Substitutions in a minibinder designed against a gammaproteobacterial heat-shock protein

The target was a heat-shock protein from Gammaproteobacteria, or possibly one domain of it: MKWNSFTYQGQTYDLSHVHPFDWEYTAPATDKRPERTYRMVVQFSMHTFTRGIASGETVDQALLYRDTREERAFDFLRYALSTQLAGIVRQLGERVCYHTHHGTFFTIEAVNPEGVAQEYEVYFKLSRSSRKGWLTLYVQSAYVRDVAHGTAQPKQRKIGFQVIAYNIAVGKIIKAGR

The starting binder had the sequence: MPPSEFDEIQSILRQLQRARGGVSVKVILAALSGFSPDQALSILRQILKQFEDDSSRDRRERRADRRDRRRSRP

The predicted pose of the binder on its target:
Amino acid sequence: MKWNSFTYQGQTYDLSHVHPFDWEYTAPATDKRPERTYRMVVQFSMHTFTRGIASGETVDQALLYRDTREERAFDFLRYALSTQLAGIVRQLGERVCYHTHHGTFFTIEAVNPEGVAQEYEVYFKLSRSSRKGWLTLYVQSAYVRDVAHGTAQPKQRKIGFQVIAYNIAVGKIIKAGR
Amino acid sequence: MPPSEFDEIQSILRQLQRARGGVSVKVILAALSGFSPDQALSILRQILKQFEDDSSRDRRERRADRRDRRRSRP
């Protein structure tokens, strides 16, 4: 889905960096599988540049951003961070991915070199597209984990993007670790 | 870039780095590298305003809860 530019206090914030694009991902050959190219359409959720509105929260009406299904608040920090997403997606084959509990996966953009982790976590789903022979890579959300709330990163099983792509393409279910 | 805008950018970055629950300034700067200088400054101003508004809302709520304490201020 293409996202309309957002105007706030006389300034226009372009969203073309989170518009859909086509991507050909080539997984290298292994002992188990030949080299394989996957054709993917990449799409981005409104959640990549907006935040949820809490029950009873007063929000500046000028910050509201909506599509056909939901209304959220435009978030300038998420917006700024979302400019990295297309590059992160194109590198998924080279990044470590992790299971989640609900058929989603995530990867982490590199952190502070001093070893204090603030990590941009990018959550995505992969599915078969309505375009025959294509996959849809849906970037569901992306945000920096808030270390100040003391939530430790859950121990999650690693998975290679090439494994995700193969299993989805052939119709296998990828079990989340228990 | 005009010196006053450079000083403003540095002030914004310093404030963002000290914000509770804030994201690393290094990550923000990397994210803004693809924007024009004017647009990057505009985004930084809005990020800072967002943090300031959250802090002001917390202070107003704390002042309402500390209504009995207003008499202890100099």

All structures and effects on binding described here were predicted by computation, not measured in the laboratory.

The first candidate, R20F, was predicted to be neutral relative to the starting design, which remained the reference. Neither arginine nor phenylalanine made lasting contact with the target from this loop position. The binder shifted, its Arg57 forming a salt bridge with target Glu57 while its Val23 left target Leu77.

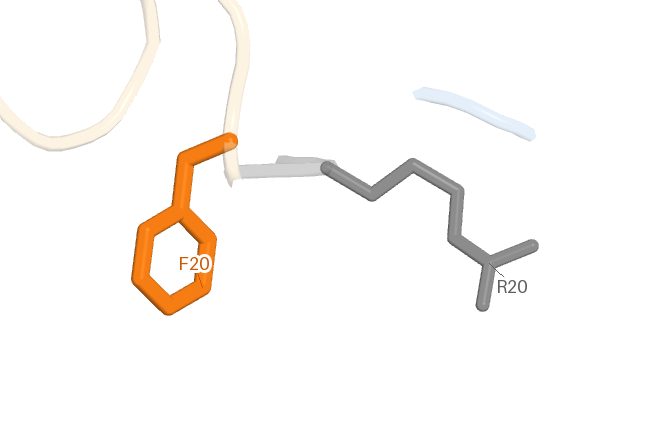
R20F, with the old binder overlaid on the new pose and no target residue near enough to draw; close-ups show old side chains in gray, new ones in orange and target residues in blue. These views use one predicted model apiece and draw its polar contacts as dashes; the description keeps to bonds found in a majority of the models.

G22H/V23Y/Q46W/Q50H was predicted to be deleterious and was discarded. The loop substitutions preserved their contacts, but those in helix 3 did not. Binder Trp46 lay against target Leu63, Asp75 and Phe76, giving up Tyr8, and binder His50 lost the glutamine's hydrogen bonds to target Asp75 and the Phe76 backbone. Losing these bonds may have contributed, although no substitution was tested alone.

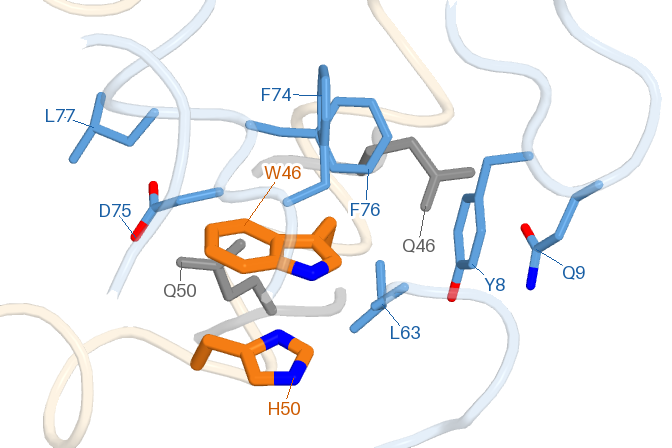
Q46W and Q50H with target residues including Tyr8, Leu63, Asp75 and Phe76.

V25R, in helix 2, was predicted to be beneficial and became the reference. Neither side chain engaged the target steadily, so any effect was probably indirect. In the shifted pose, binder Ala30 and Gln50 gained backbone-mediated hydrogen bonds with target Gln84 and Phe74, respectively, and binder Phe35 reached target Ala80. Other contacts lapsed, including that of binder Ala31 with target Thr83.

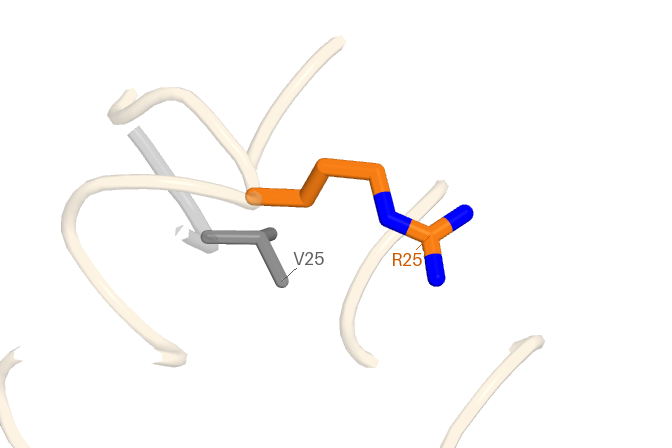
V25R, with no target residue near enough to draw.

For S24N/R63T/R71Q/S72Q, the predicted effect was neutral, and the reference was kept. Binder Ser24 had hydrogen-bonded to target Gln118; asparagine bonded to it through the backbone and also rested against it. The helix 3 positions had no persistent contacts before or after, and elsewhere a change of pose traded some interactions for others.

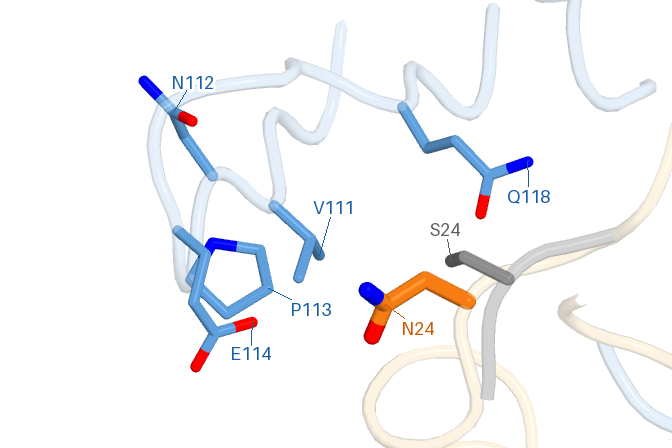
S24N with target Val111, Asn112, Pro113, Glu114 and Gln118.

I47K/R67Y/D68T/S72N was predicted to be strongly deleterious and was dropped. No reliable bound arrangement emerged, so new contacts could not be assigned. Of the replaced binder residues, only Ile47 had engaged the target, sitting against Phe76 and Leu77. Placing a charge on this hydrophobic patch was the likeliest cause, though it was not isolated.

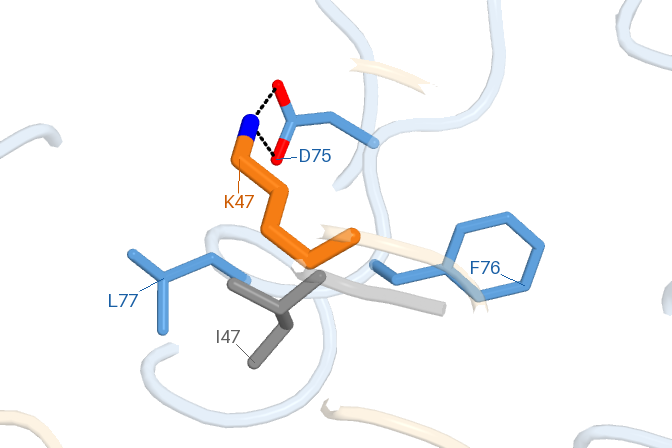
I47K with target Asp75, Phe76 and Leu77.

K49S/R59Q/R69Q/P74S left the reference in place, being predicted to be neutral. Binder Lys49 had only grazed target Tyr8 and Gln9, and serine lost that contact, while binder Gln69 brushed target Tyr143. Positions 59 and 74 stayed unengaged. Such marginal contacts appeared to matter little.

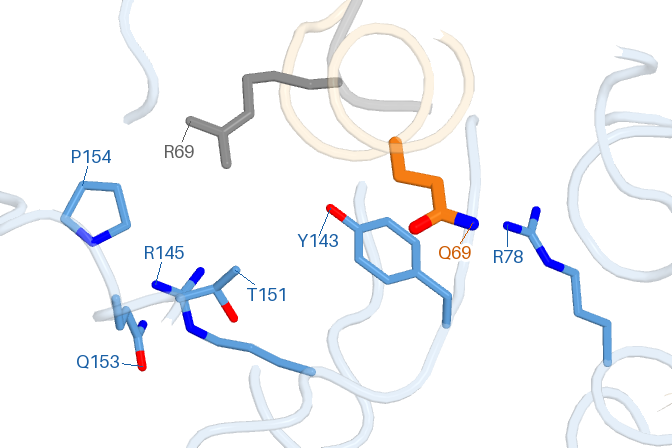
R69Q with target residues including Arg78, Tyr143 and Arg145.

R20F, now on the V25R background, was predicted to be deleterious and was not retained. Position 20 again made no stable contact. The binder moved, gaining some hydrogen bonds but losing two features that had arrived with V25R: its Phe35 contact with target Ala80 and its Gln50 bond to the target Phe74 backbone. The effect of R20F thus seemed to depend on background.

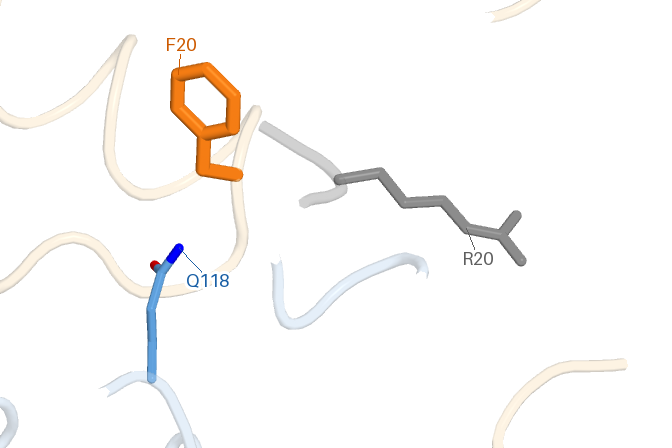
R20F beside target Gln118, with the old binder overlaid on the new pose.

A deleterious effect was predicted for L32K, which was set aside. Neither residue at this helix 2 position held on to the target, yet the pose changed, and binder Ala30 and Gln50 lost their bonds with target Gln84 and Phe74, respectively. The leucine may have supported the binder's own fold; local target contacts offered no explanation.

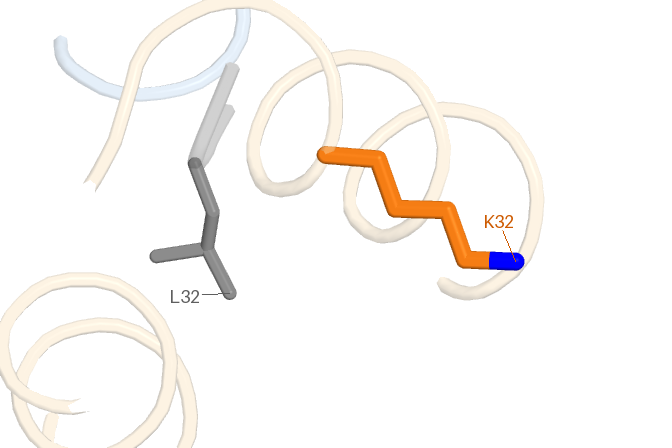
L32K, with the old binder overlaid on the new pose and no target residue near enough to draw.

V23A was predicted to be deleterious, so the reference stood. Alanine kept the valine's contact with target Leu77 and added Val144, but the binder shifted, its Ala30 losing target Gln84 and its Phe35 losing target Ala80. The smaller side chain may have covered the hydrophobic surface less fully despite touching more residues.

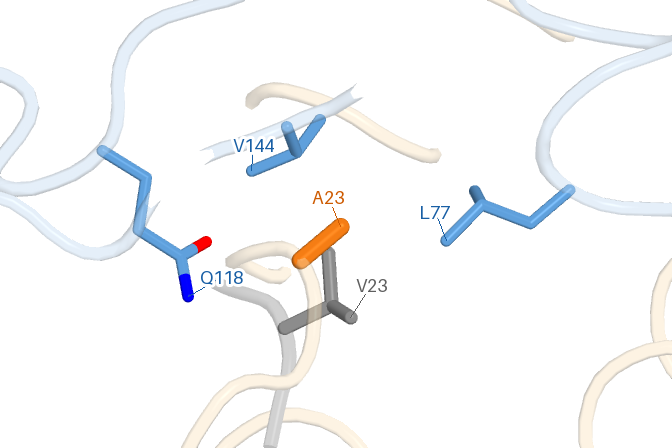
V23A with target Leu77, Gln118 and Val144.

S42R was predicted to be beneficial and joined V25R in the reference. From helix 3, serine had scarcely reached target Gln11 and Tyr13, whereas arginine both lay along Gln11 and hydrogen-bonded to it. A long side chain with a hydrogen-bond donor at its tip plausibly suited this polar strand residue.

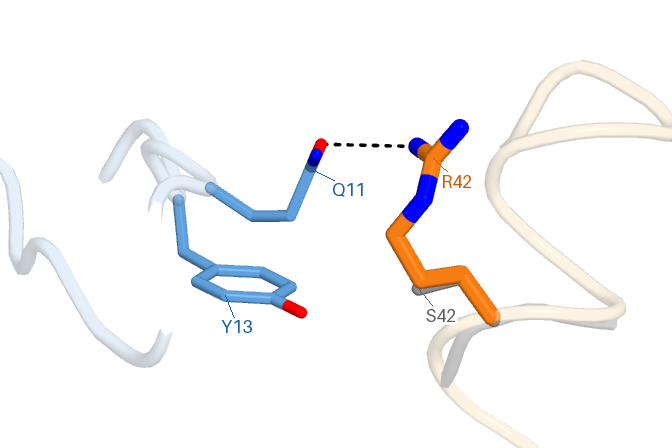
S42R with target Gln11 and Tyr13.

Applied to the updated reference, V23A was predicted to be deleterious and was again rejected. Both valine and alanine contacted target Leu77, and the pose shifted without other notable contact changes. The repeated result suggested that the valine's extra nonpolar bulk mattered.

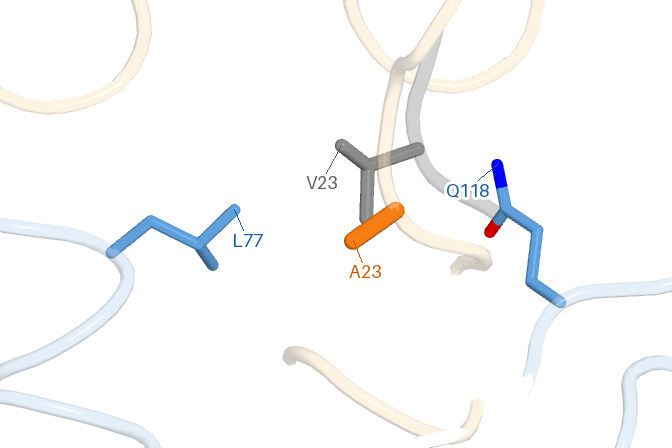
V23A with target Leu77 and Gln118.

The prediction for R25N/K26H/Q46M/Q50W was strongly deleterious, and none of it was carried forward. Binder Trp50 lay against target Arg51, abandoning the glutamine's hydrogen bonds to the target Phe74 and Phe76 backbone. Binder Met46 stayed on target Tyr8 and Phe76 but lost the bond to Gln9. In helix 2, His26 settled against target Asn112 and Pro113, while Asn25, which replaced the previously favorable arginine, made no lasting contact. New salt bridges elsewhere did not compensate. The lost hydrogen bonds were a plausible cause, but the substitutions could not be separated.

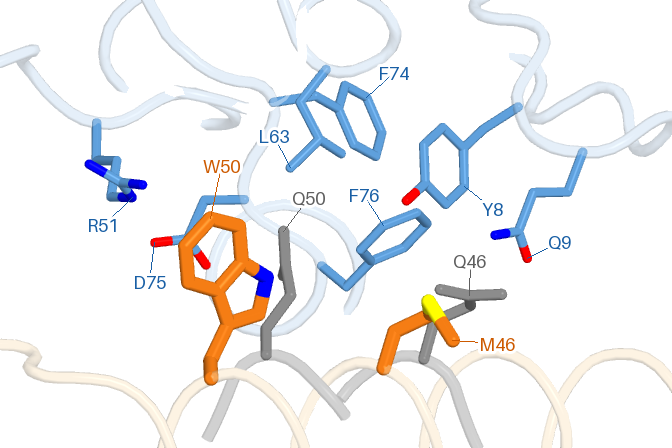
Q50W and Q46M with target residues including Tyr8, Gln9, Arg51, Phe74 and Phe76.

F35E was predicted to be deleterious and was not adopted. From the loop between helices 2 and 3, the binder's phenylalanine had covered Tyr79, Ala80 and Thr83 on a target helix. Glutamate maintained none of these contacts, probably because a carboxylate is better solvated than buried against a largely nonpolar surface.

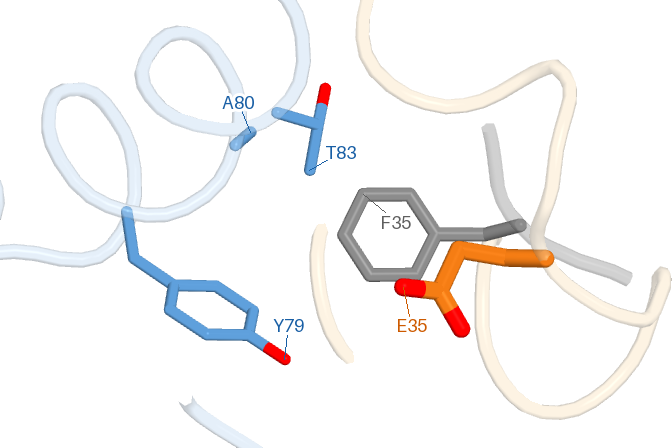
F35E with target Tyr79, Ala80 and Thr83.

L32F was predicted to be deleterious, leaving the reference unchanged. Phenylalanine rested on target Ala80, which leucine had only skimmed, but in the altered pose binder Val27 lost target Leu81. Since lysine had also fared poorly here, leucine's shape and hydrophobicity may both have helped to seat helix 2.

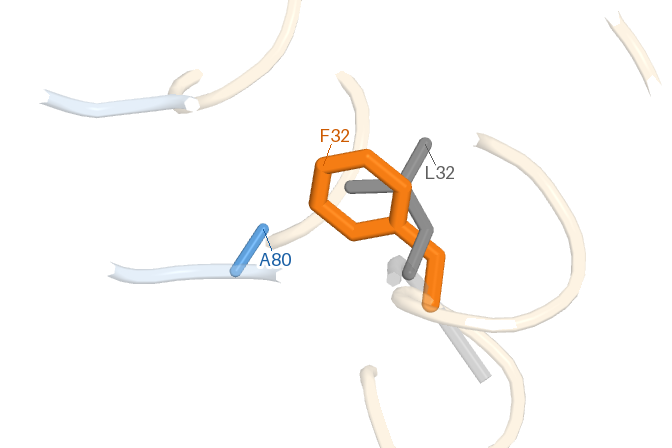
L32F with target Ala80.

V27L/Q46N/D54R/S72A was predicted to be beneficial and became the reference. In helix 2, binder Leu27 kept the valine's contacts with target Leu81 and Val111 and extended to Tyr120. Binder Asn46 remained against target Tyr8 and Phe76, hydrogen-bonding to Tyr13 instead of Gln9. Binder Arg54 lost the aspartate's faint contact with target Arg51, and position 72 stayed unengaged. Binder Ser24 and Phe51 also came to rest on target Val111 and Leu77, respectively. Fuller hydrophobic packing may explain the gain, but no single substitution could be credited.

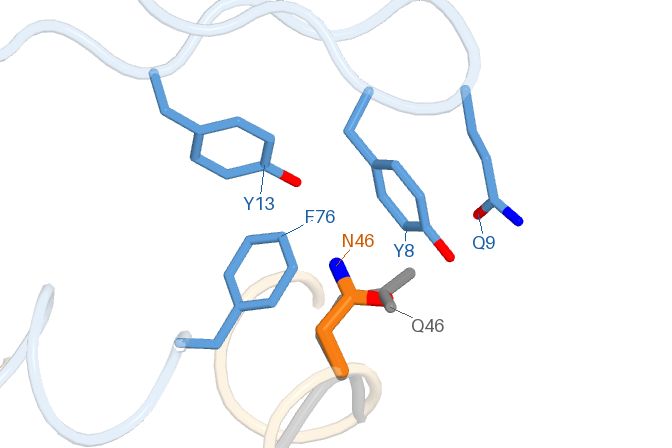
Q46N with target Tyr8, Gln9, Tyr13 and Phe76.

The best design overall, V25R/V27L/S42R/Q46N/D54R/S72A, had a confidently modelled interface and was predicted to be far better than the start: MPPSEFDEIQSILRQLQRARGGVSRKLILAALSGFSPDQALRILRNILKQFEDRSSRDRRERRADRRDRRRARP

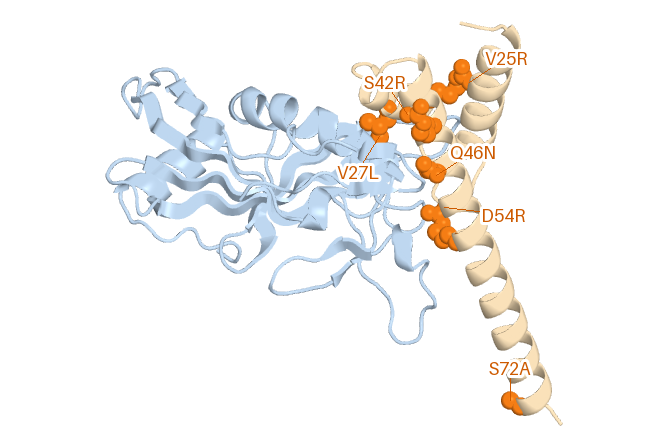
The final complex, with the target in pale blue, the binder in pale orange and side chains that differ from the start as orange spheres.

Taken together, the predictions favored nonpolar side chains against the target's helical surface from Phe76 to Thr83 and the strand residues beside it. Binder Val23, Ile47 and Phe51 gathered on target Leu77, with Ile47 also on Phe76. Binder Leu27 spanned target Leu81, Val111 and Tyr120, while the binder's aromatic Phe35 covered target Tyr79 and Thr83, and its Ile43 met target Tyr13. Binder Ala30 and Ala31 added backbone hydrogen bonds with target Gln84 and Thr83.

Around this patch, the predictions favored hydrogen-bonding side chains on the binder: a long arginine at 42 for target Gln11, an amide at 46 for target Tyr13, and glutamine at 50 for the target Phe74 and Phe76 backbone. Binder Arg57 paired with target Glu57, though close to the like charge of target Arg51. Binder Arg20, Arg25 and Leu32 were worth keeping despite little direct contact, whereas several positions toward the binder's C-terminus tolerated polar replacements.

The predictions disfavored shrinking binder Val23 to alanine, placing a negative charge at 35, and replacing Leu32 with lysine or phenylalanine. On the less direct evidence of combined substitutions, they also disfavored lysine at 47 and aromatic rings in place of the binder's Gln50.